Q: One arginine stands out at this site, a positive charge among strands lined with oily side chains. What does it ask of a binder? The target is the Activator of Hsp90 ATPase homologue 1/2-like C-terminal domain-containing protein from a Chitinophagaceae bacterium, and the binder is a small helical protein.

Target sequence: MAKTIFQETEFENAPSSVLYDMFLSSEHHSNIRGGMPADIQPVEGSIWNINNGHLYGKVLKLVKDKLIVLSWRSGVTSTAEDLDMIVILRFVQNNNNTIVELTHTLIPDEQRYEIYFKNWNERYWAPWKNYINSLNQE

Starting binder sequence: MTFDEIVKELRKMIETKPPEEVLDFIEEAAKKRGFKDEEEVATIEAFALVASIHPYDKIYNEFFGKYRR

The predicted pose of the binder on its target:
Amino acid sequence: MAKTIFQETEFENAPSSVLYDMFLSSEHHSNIRGGMPADIQPVEGSIWNINNGHLYGKVLKLVKDKLIVLSWRSGVTSTAEDLDMIVILRFVQNNNNTIVELTHTLIPDEQRYEIYFKNWNERYWAPWKNYINSLNQE
Amino acid sequence: MTFDEIVKELRKMIETKPPEEVLDFIEEAAKKRGFKDEEEVATIEAFALVASIHPYDKIYNEFFGKYRR
């Protein structure tokens, strides 16, 4: 049975519009990922990739400031036999804060589930908060 | 059910229920409450897409294969 990652992260004093735009900006996304090259555009049907194909997929659906749906593959762990994974990001405004709800599903096994679960925390949520804080200090 | 409650239930169901039950839940929610804006519709369509893409084992597909198009 496929595995699904569920994570919810609250960003303090950050509007949903800012977080949505950052994720879909090549420059901001690259900064979140520690300077890795990022190519992502807010265009349905477009191809996105991080670090020259380390992560890649297609932008499947966008609702401005509220929803991003991507197909998602790892150039390191995904095989030709694997189905594309699906990533759903909902941006839920909560007063001055935003809750980002992640659903990352169609993960083929427990080993990849554990790797991706850790990576979302280490490679996205924590560094994204640090990046926002660095911008707010100036 | 609020929309956020529907989404929370769908998140549980895509991991624990067969695709047929996920799609039935979506249909019932549409009948009882409806989906009122672009975000709600797009979110539900994303979960329907997930339920429609089969990642389950071969036995499950063979049993429910007649319901897929």
């Amino acid at each position: 049975m496929a595995k699904t990652i569920f994570q919810e992260t609250e960003f303090e004093n950050a509007p949903s519009s800012v977080l949505y735009d950052m994720f879909l900006s090549s420059e901001h996304h690259s900064n979140i990922r520690g300077g890795m090259p990022a190519d992502i555009q807010p265009v349905e049907g477009s191809i996105w990739n991080i670090n020259n194909g380390h992560l890649y997929g297609k932008v499947l659906k966008l609702v401005k400031d509220k929803l991003i749906v991507l197909s998602w593959r790892s150039g390191v762990t995904s095989t030709a036999e694997d189905l594309d994974m699906i990533v759903i990001l909902r941006f839920v405004q909560n007063n001055n804060n935003t809750i980002v709800e992640l659903t990352h599903t169609l993960i083929p096994d427990e080993q990849r589930y554990e790797i991706y679960f850790k990576n979302w925390n280490e490679r996205y949520w924590a560094p994204w908060k640090n990046y926002i804080n660095s911008l707010n200090q100036e | 059910m609020t929309f956020d409650e529907i989404v929370k239930e769908l998140r549980k169901m895509i991991e624990t229920k067969p695709p047929e039950e996920v799609l039935d839940f979506i249909e019932e929610a549409a009948k009882k409450r409806g989906f009122k804006d672009e975000e709600e519709v797009a979110t539900i369509e994303a979960f329907a897409l997930v339920a429609s893409i089969h990642p389950y084992d071969k036995i499950y597909n063979e049993f429910f294969g007649k319901y897929r198009r």

A: That residue is target Arg90, and it invites a negative partner. In the starting design, binder Asp4 on helix 1 and Glu39 on helix 3 both form salt bridges with it. Nearby, binder Arg11 lies against target Phe6, while helix 3 runs over target Val69, Ile86 and Ile88. Every structure and every outcome here is computed; none is an experimental finding. Each candidate is compared with the incumbent, the best design so far, and replaces it only if it is predicted to bind better.

Q: What is the predicted binding outcome of I14V+L49M+H54R?

A: An improvement, by the model's ranking, so all three mutations carry forward. Residue 49, on helix 3, goes from slight contact with target Leu60 and Ile86 to proper packing on both. Methionine's longer, unbranched chain may reach them better. Position 14 on helix 1 and loop position 54 touch the target only lightly before and after. The pose also shifts, so the gain can't be assigned to one mutation.

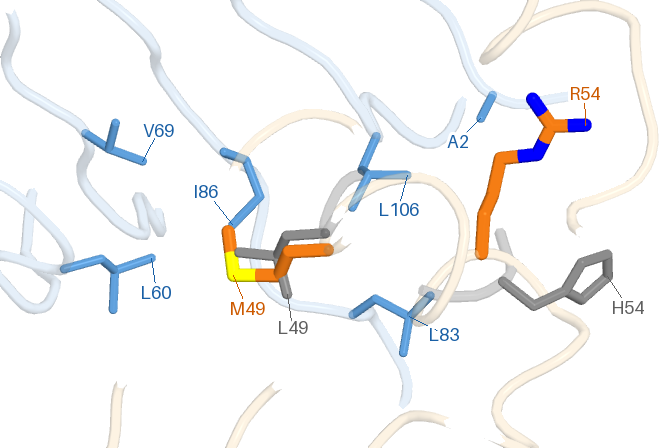
Close-up of L49M and H54R, with the old side chains in gray, the new ones in orange and target residues including Leu60, Ile86 and Leu83's neighbour Leu106 in blue. Each close-up shows one of several predicted models, with close polar atoms joined by dashes; the text counts only contacts that most of the models share.

Q: Predict the consequence of R11K+E39R for target engagement.

A: Probably much weaker engagement; the incumbent stays. Its Arg11 pairs with target Glu101 and hydrogen-bonds to target Thr103, while Glu39 pairs with target Arg90 and packs on target Lys66. The candidate has no reliable modelled pose, so its new contacts can't be read. One likely problem is that E39R sets a positive charge where the target is already positive, but the two mutations aren't separated.

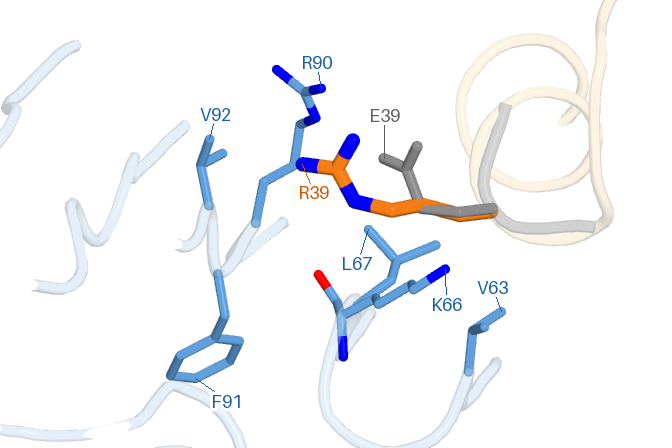
Close-up of E39R, with the variant laid onto the earlier design's pose near target Lys66 and Arg90.

Q: True or false: with K31R+M49L, the binder is predicted no longer to bind the target as well as the incumbent.

A: True; it is predicted to bind less well, and it is set aside. Leucine at 49 makes only light contact with target Leu60 and Ile86, where methionine packs on both. Residue 31, on helix 2, has no steady target contact with either side chain. The lost packing is the likelier reason, though the pose shifts too.

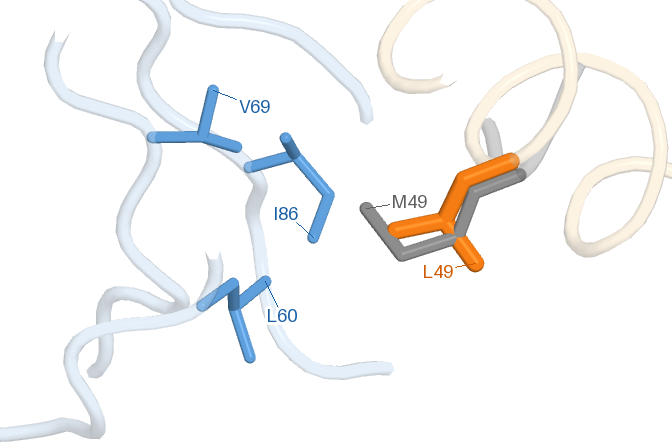
Close-up of M49L, with target Leu60, Val69 and Ile86 drawn.

Q: Is the predicted effect of E39R+R54K on affinity positive, negative, or null?

A: Negative, and strongly so; the incumbent is unchanged. Glu39 again gives up its salt bridge with target Arg90 and its packing on target Lys66. Arg54 only grazes target Leu83, and lysine keeps its charge, so the reversal at 39 is the likelier culprit. That remains an inference, because the model finds no dependable pose for the pair.

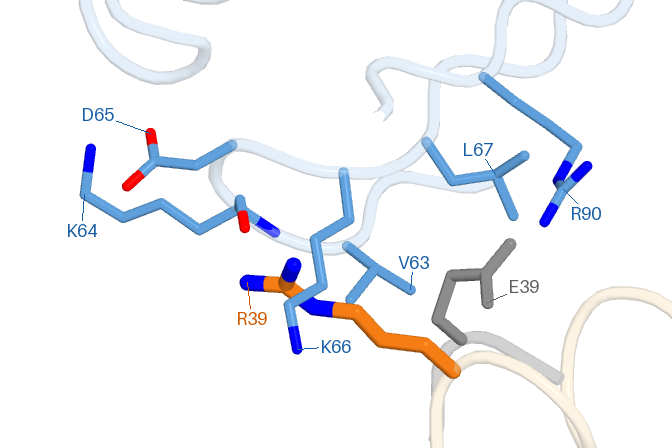
Close-up of E39R, with the variant laid onto the earlier design's pose near target Lys66 and Arg90.

Q: What is the predicted binding outcome of A42G?

A: A large improvement, and this single mutation joins the incumbent. Ala42, on helix 3, packs on target Lys61; Gly42 only brushes target Lys61 and Leu67. The benefit appears elsewhere as the pose shifts: binder Arg11 now packs on target Thr103, and binder Glu15 hydrogen-bonds to target Thr4. Perhaps the smaller residue lets the binder settle differently against the target.

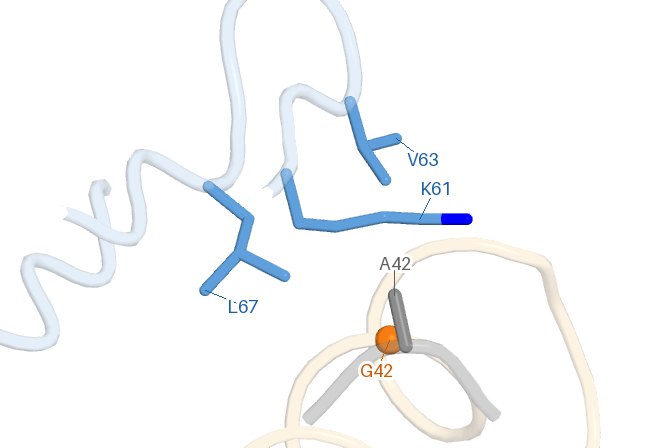
Close-up of A42G, with target Lys61, Val63 and Leu67 drawn.

Q: Predict the consequence of E15P+E39D+R54E for target engagement.

A: Probably far weaker engagement, so nothing is carried forward. In the incumbent, Glu15 on helix 1 packs on target Lys3 and Thr4 and hydrogen-bonds to Thr4, Glu39 holds target Arg90, and Arg54 packs on target Leu106. No trustworthy pose emerges for the candidate. Proline tends to disrupt helices, which may matter at 15, but the trial can't divide the blame. Aspartate does keep the negative charge at 39, on a shorter side chain.

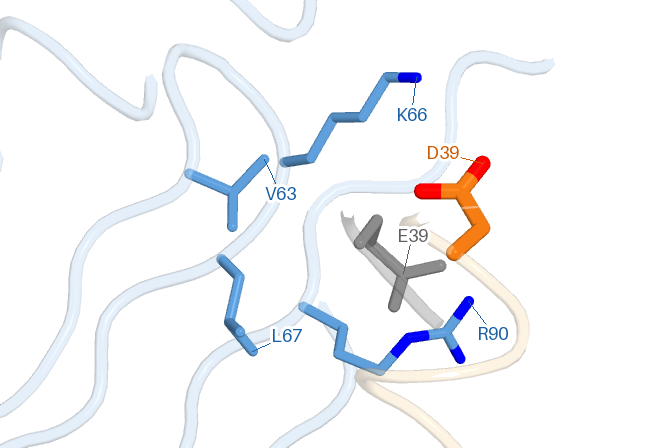
Close-up of E39D, with target Val63, Lys66, Leu67 and Arg90 drawn.

Q: True or false: with R11G, the binder is predicted no longer to bind the target as well as the incumbent.

A: True; it is predicted to bind far less well, and here one mutation bears the whole loss. Arg11 packs on target Phe6 and Thr103, pairs with target Glu101 and hydrogen-bonds to Thr103. Glycine has no side chain to do any of this; only its backbone makes a hydrogen bond, to target Thr4. Binder Glu15 also loses its hydrogen bond to Thr4. The incumbent keeps Arg11.

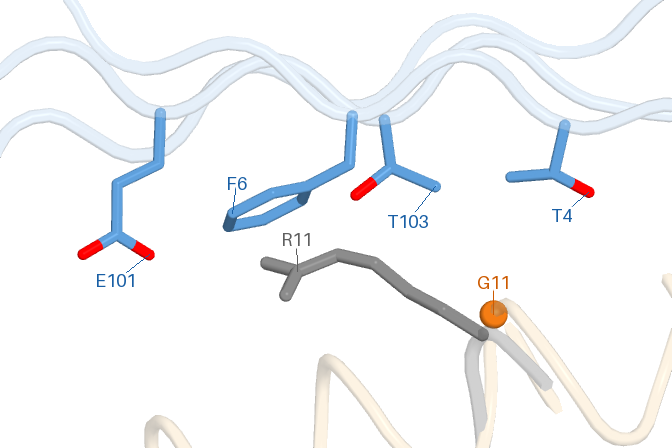
Close-up of R11G, with target Thr4, Phe6, Glu101 and Thr103 drawn.

Q: Is the predicted effect of E39Q+V50S+R54Q on affinity positive, negative, or null?

A: Negative, by a wide margin; the incumbent holds. The binder adopts a different pose, in which Gln39 leaves target Lys66 and Arg90 and lightly touches target Ala2, Lys3 and Thr4. Ser50 still packs on target Ile86 but loses Thr105 and Leu106, while Gln54 finds new contacts at target Leu83 and Asp84. Losing the charge at 39 and the oily side chain at 50 may both hurt, but their shares are unknown.

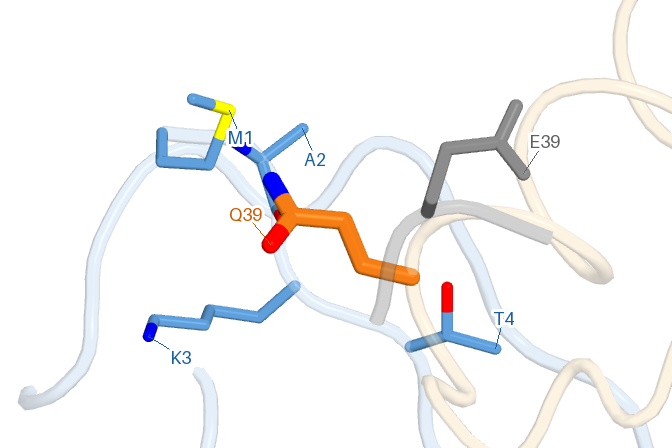
Close-up of E39Q, with the old binder laid onto the new pose near target Met1, Ala2, Lys3 and Thr4.

Q: What is the predicted binding outcome of E39R+V50I?

A: A large reduction, so the candidate is dropped. Arg39 still packs on target Lys66 and its side chain hydrogen-bonds to the backbone of target Phe91, but it now sits near Arg90 with the same charge. Ile50 keeps all of Val50's contacts, with target Ile86, Thr105 and Leu106. Repulsion at 39 is therefore the more plausible cause, though the mutations were made together.

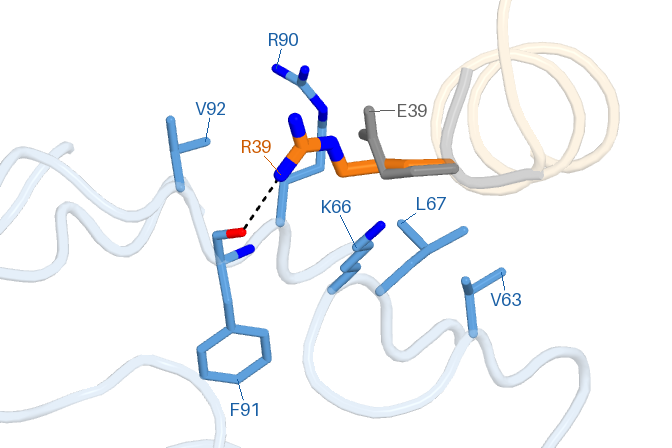
Close-up of E39R, with target residues including Lys66, Arg90 and Phe91 drawn.

Q: Predict the consequence of A29V for target engagement.

A: Probably no change in engagement, and the incumbent stays as it is. Residue 29, on helix 2, has no steady contact with the target as alanine or as valine. A slightly larger oily side chain there seems to be tolerated.

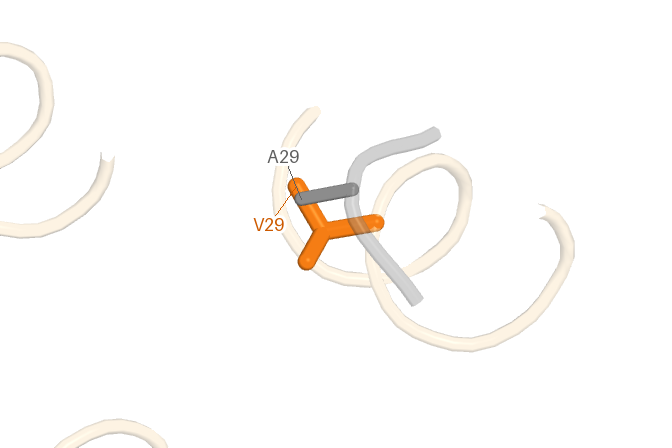
Close-up of A29V, where no target residue is close enough to be drawn.

Q: True or false: with E38R+E39N, the binder is predicted no longer to bind the target as well as the incumbent.

A: True; it is predicted to bind far less well, and both glutamates stay. Glu38 packs on target Val63, next to Glu39 with its salt bridge to target Arg90. Asparagine is neutral and can't replace that salt bridge. With no reliable pose for the candidate, the separate effect of E38R remains open.

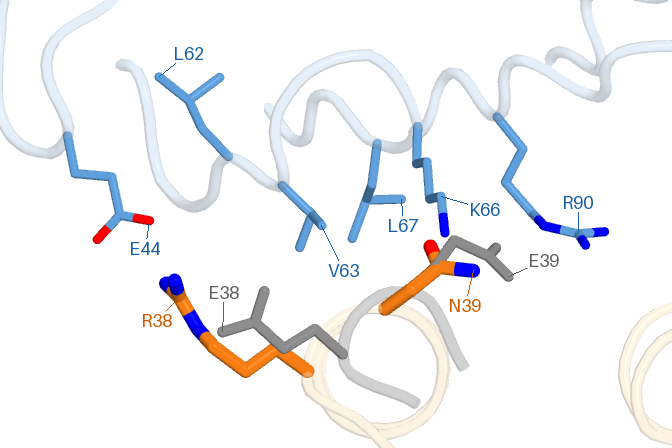
Close-up of E38R and E39N, with target residues including Val63, Lys66 and Arg90 drawn.

Q: Is the predicted effect of K8A+F63N on affinity positive, negative, or null?

A: Positive, a plain gain, and both mutations enter the incumbent. Residue 8 on helix 1 and residue 63 on helix 4 have no steady target contact before or after. The contacts don't explain the gain, nor which mutation provides it.

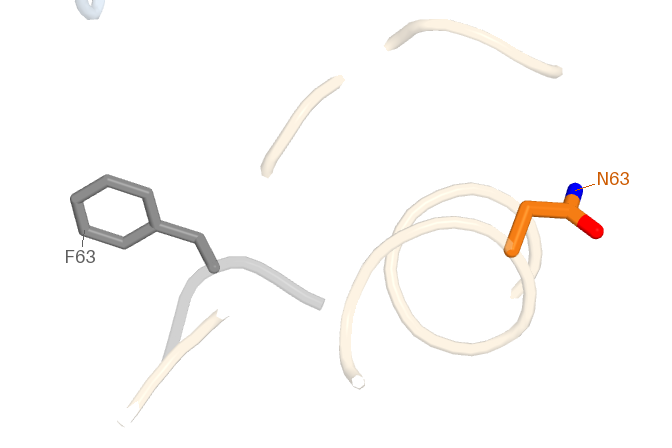
Close-up of F63N, with the old binder laid onto the new pose and no target residue close enough to be drawn.

Q: What is the predicted binding outcome of I6V+V41T+M49L?

A: A reduction; the incumbent retains Met49. Leu49 again touches target Leu60 and Ile86 only lightly, where methionine packs on them. Residues 6 and 41 have no steady target contact in either version. Weaker packing at 49 is a reasonable explanation, but not an isolated one.

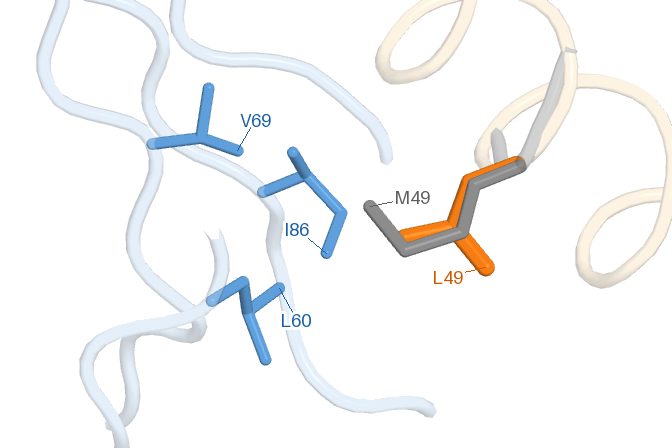
Close-up of M49L, with target Leu60, Val69 and Ile86 drawn.

Q: Predict the consequence of E15A+K31R for target engagement.

A: Probably weaker engagement, so the incumbent stands. Ala15 packs on target Thr4 and Phe6 but loses Glu15's hydrogen bonds to Thr4 and its packing on target Lys3. Alanine's short, nonpolar side chain can't make those bonds. The pose shifts as well, and binder Arg11 leaves Thr4 to pair with target Glu8. Residue 31 still has no steady target contact.

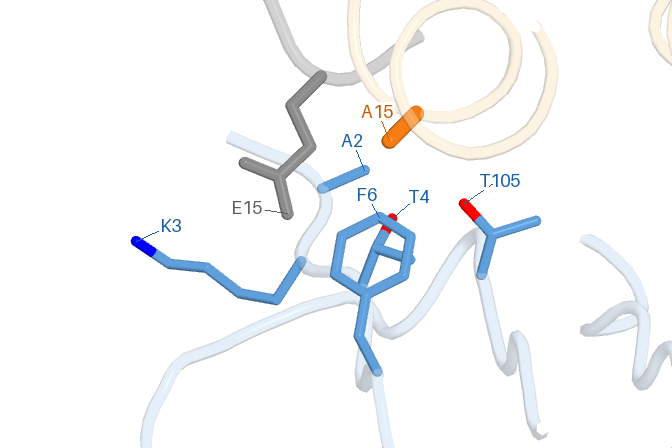
Close-up of E15A, with target residues including Lys3, Thr4 and Phe6 drawn.

Q: True or false: with I6V+E15A+Y56Q, the binder is predicted no longer to bind the target as well as the incumbent.

A: True; it is predicted to bind far less well, and it is discarded. Ala15 keeps packing on target Thr4 but loses the hydrogen bonds and the contact with Lys3. Residues 6 and 56 have no steady target contact before or after, so the contacts don't show why the loss is so large.

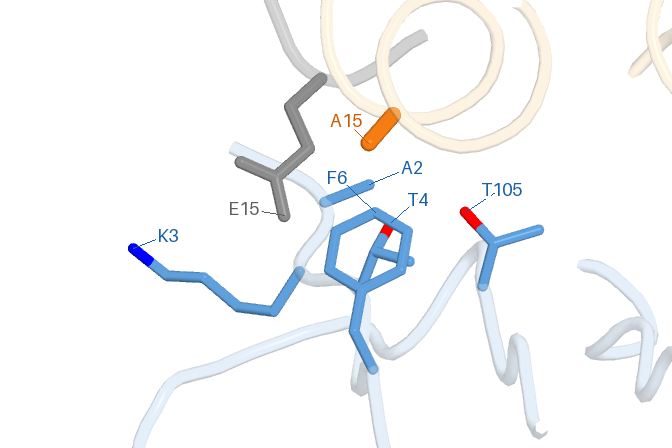
Close-up of E15A, with target residues including Lys3, Thr4 and Phe6 drawn.

Q: Is the predicted effect of E38L+E45R on affinity positive, negative, or null?

A: Negative, and large; the incumbent keeps both glutamates. Glu38 packs on target Val63, and Glu45 lightly touches target Lys61. Arginine at 45 could repel that lysine, but no dependable pose is available to check this, and the part played by E38L is unknown.

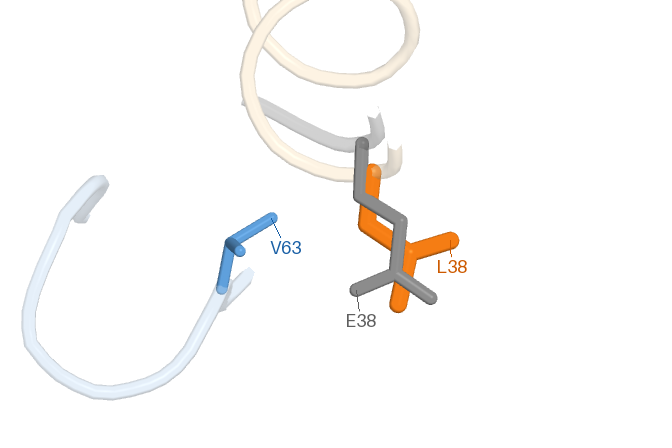
Close-up of E38L, with target Val63 drawn.

Q: What is the predicted binding outcome of E15A?

A: A reduction, this time from one mutation alone, so Glu15 remains in the incumbent. Alanine still packs on target Thr4 but makes no hydrogen bond to it and no longer reaches Lys3. In the shifted pose, binder Arg11 also loses its packing on Thr4. The loss of polar contacts is the likely reason.

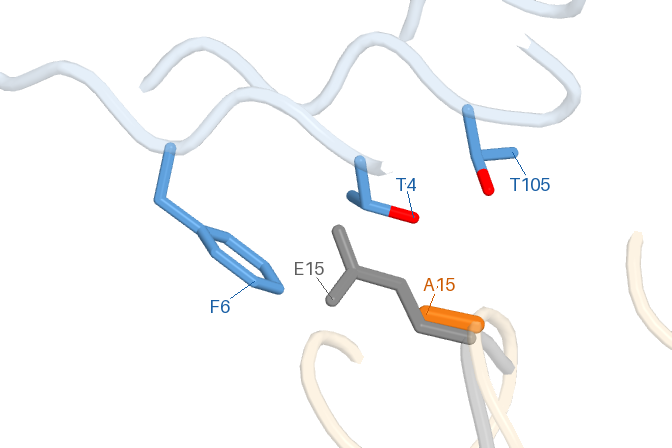
Close-up of E15A, with the old binder laid onto the new pose near target Thr4, Phe6 and Thr105.

Q: Predict the consequence of E15A+K36E+N63F for target engagement.

A: Probably much weaker engagement, and the incumbent is kept. At 15, the hydrogen bonds to target Thr4 disappear again. Residues 36 and 63 have no steady target contact in either version, so the contacts leave the size of the drop unexplained.

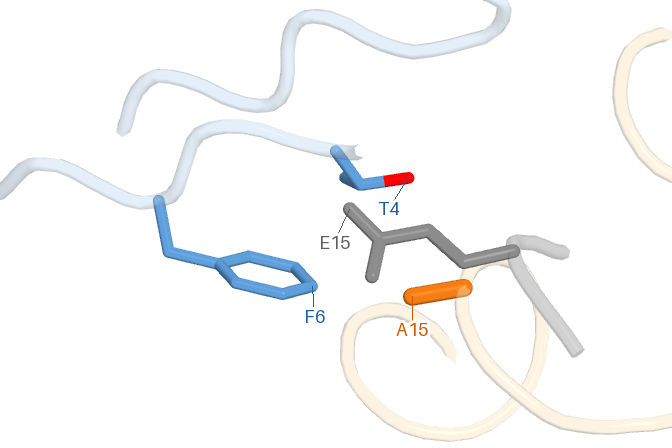
Close-up of E15A, with the old binder laid onto the new pose near target Thr4 and Phe6.

Q: True or false: with A29V, now made in the current incumbent, the binder is predicted no longer to bind the target as well.

A: False; it is predicted to bind just as well, though no better, so the incumbent stays. Both alanine and valine at 29 lack steady target contact, which fits the absence of an effect.

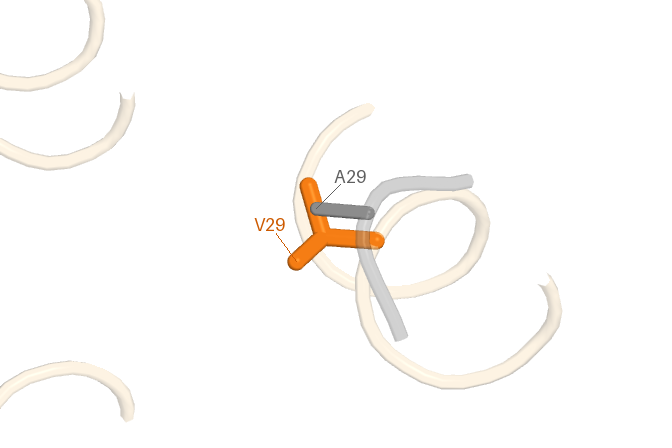
Close-up of A29V, where no target residue is close enough to be drawn.

Q: Which design is the overall best, then?

A: The incumbent that took in K8A+F63N, which also carries I14V, L49M, H54R and A42G. It is predicted to bind far better than the starting design.

Final binder sequence: MTFDEIVAELRKMVETKPPEEVLDFIEEAAKKRGFKDEEEVGTIEAFAMVASIRPYDKIYNENFGKYRR

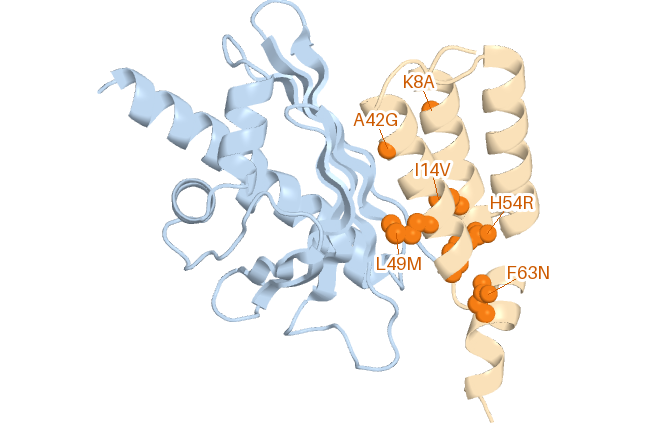
The whole final complex, with the target in pale blue, the binder in pale orange and the side chains that differ from the start shown as orange spheres.

Q: What does this target want from a binder?

A: The predictions favor a negative side chain facing target Arg90. Glu39 does this in the best design, and every candidate that replaces it falls far behind, even with aspartate, though always alongside other mutations. On helix 1, they favor arginine at 11, to pair with target Glu101 and lie against Phe6, and glutamate at 15, to hydrogen-bond with Thr4. Both have single-mutation support: R11G costs a lot, E15A less.

Helix 3 needs oily side chains over the target's oily strands. Methionine at 49 is favored over leucine for packing on Leu60 and Ile86, and valine at 50 suits Ile86, Thr105 and Leu106. Glycine at 42 is clearly favored over alanine, a reminder that a smaller residue can help the whole binder settle.

What to avoid is positive charge near Arg90 and Lys66, and loss of the polar side chains at 11 and 15. Keeping Glu38 and Glu45 is the cautious choice, since their mutations were never tested alone. Positions without target contact still deserve attention: A29V changes nothing, yet K8A+F63N helps for reasons the contacts don't reveal.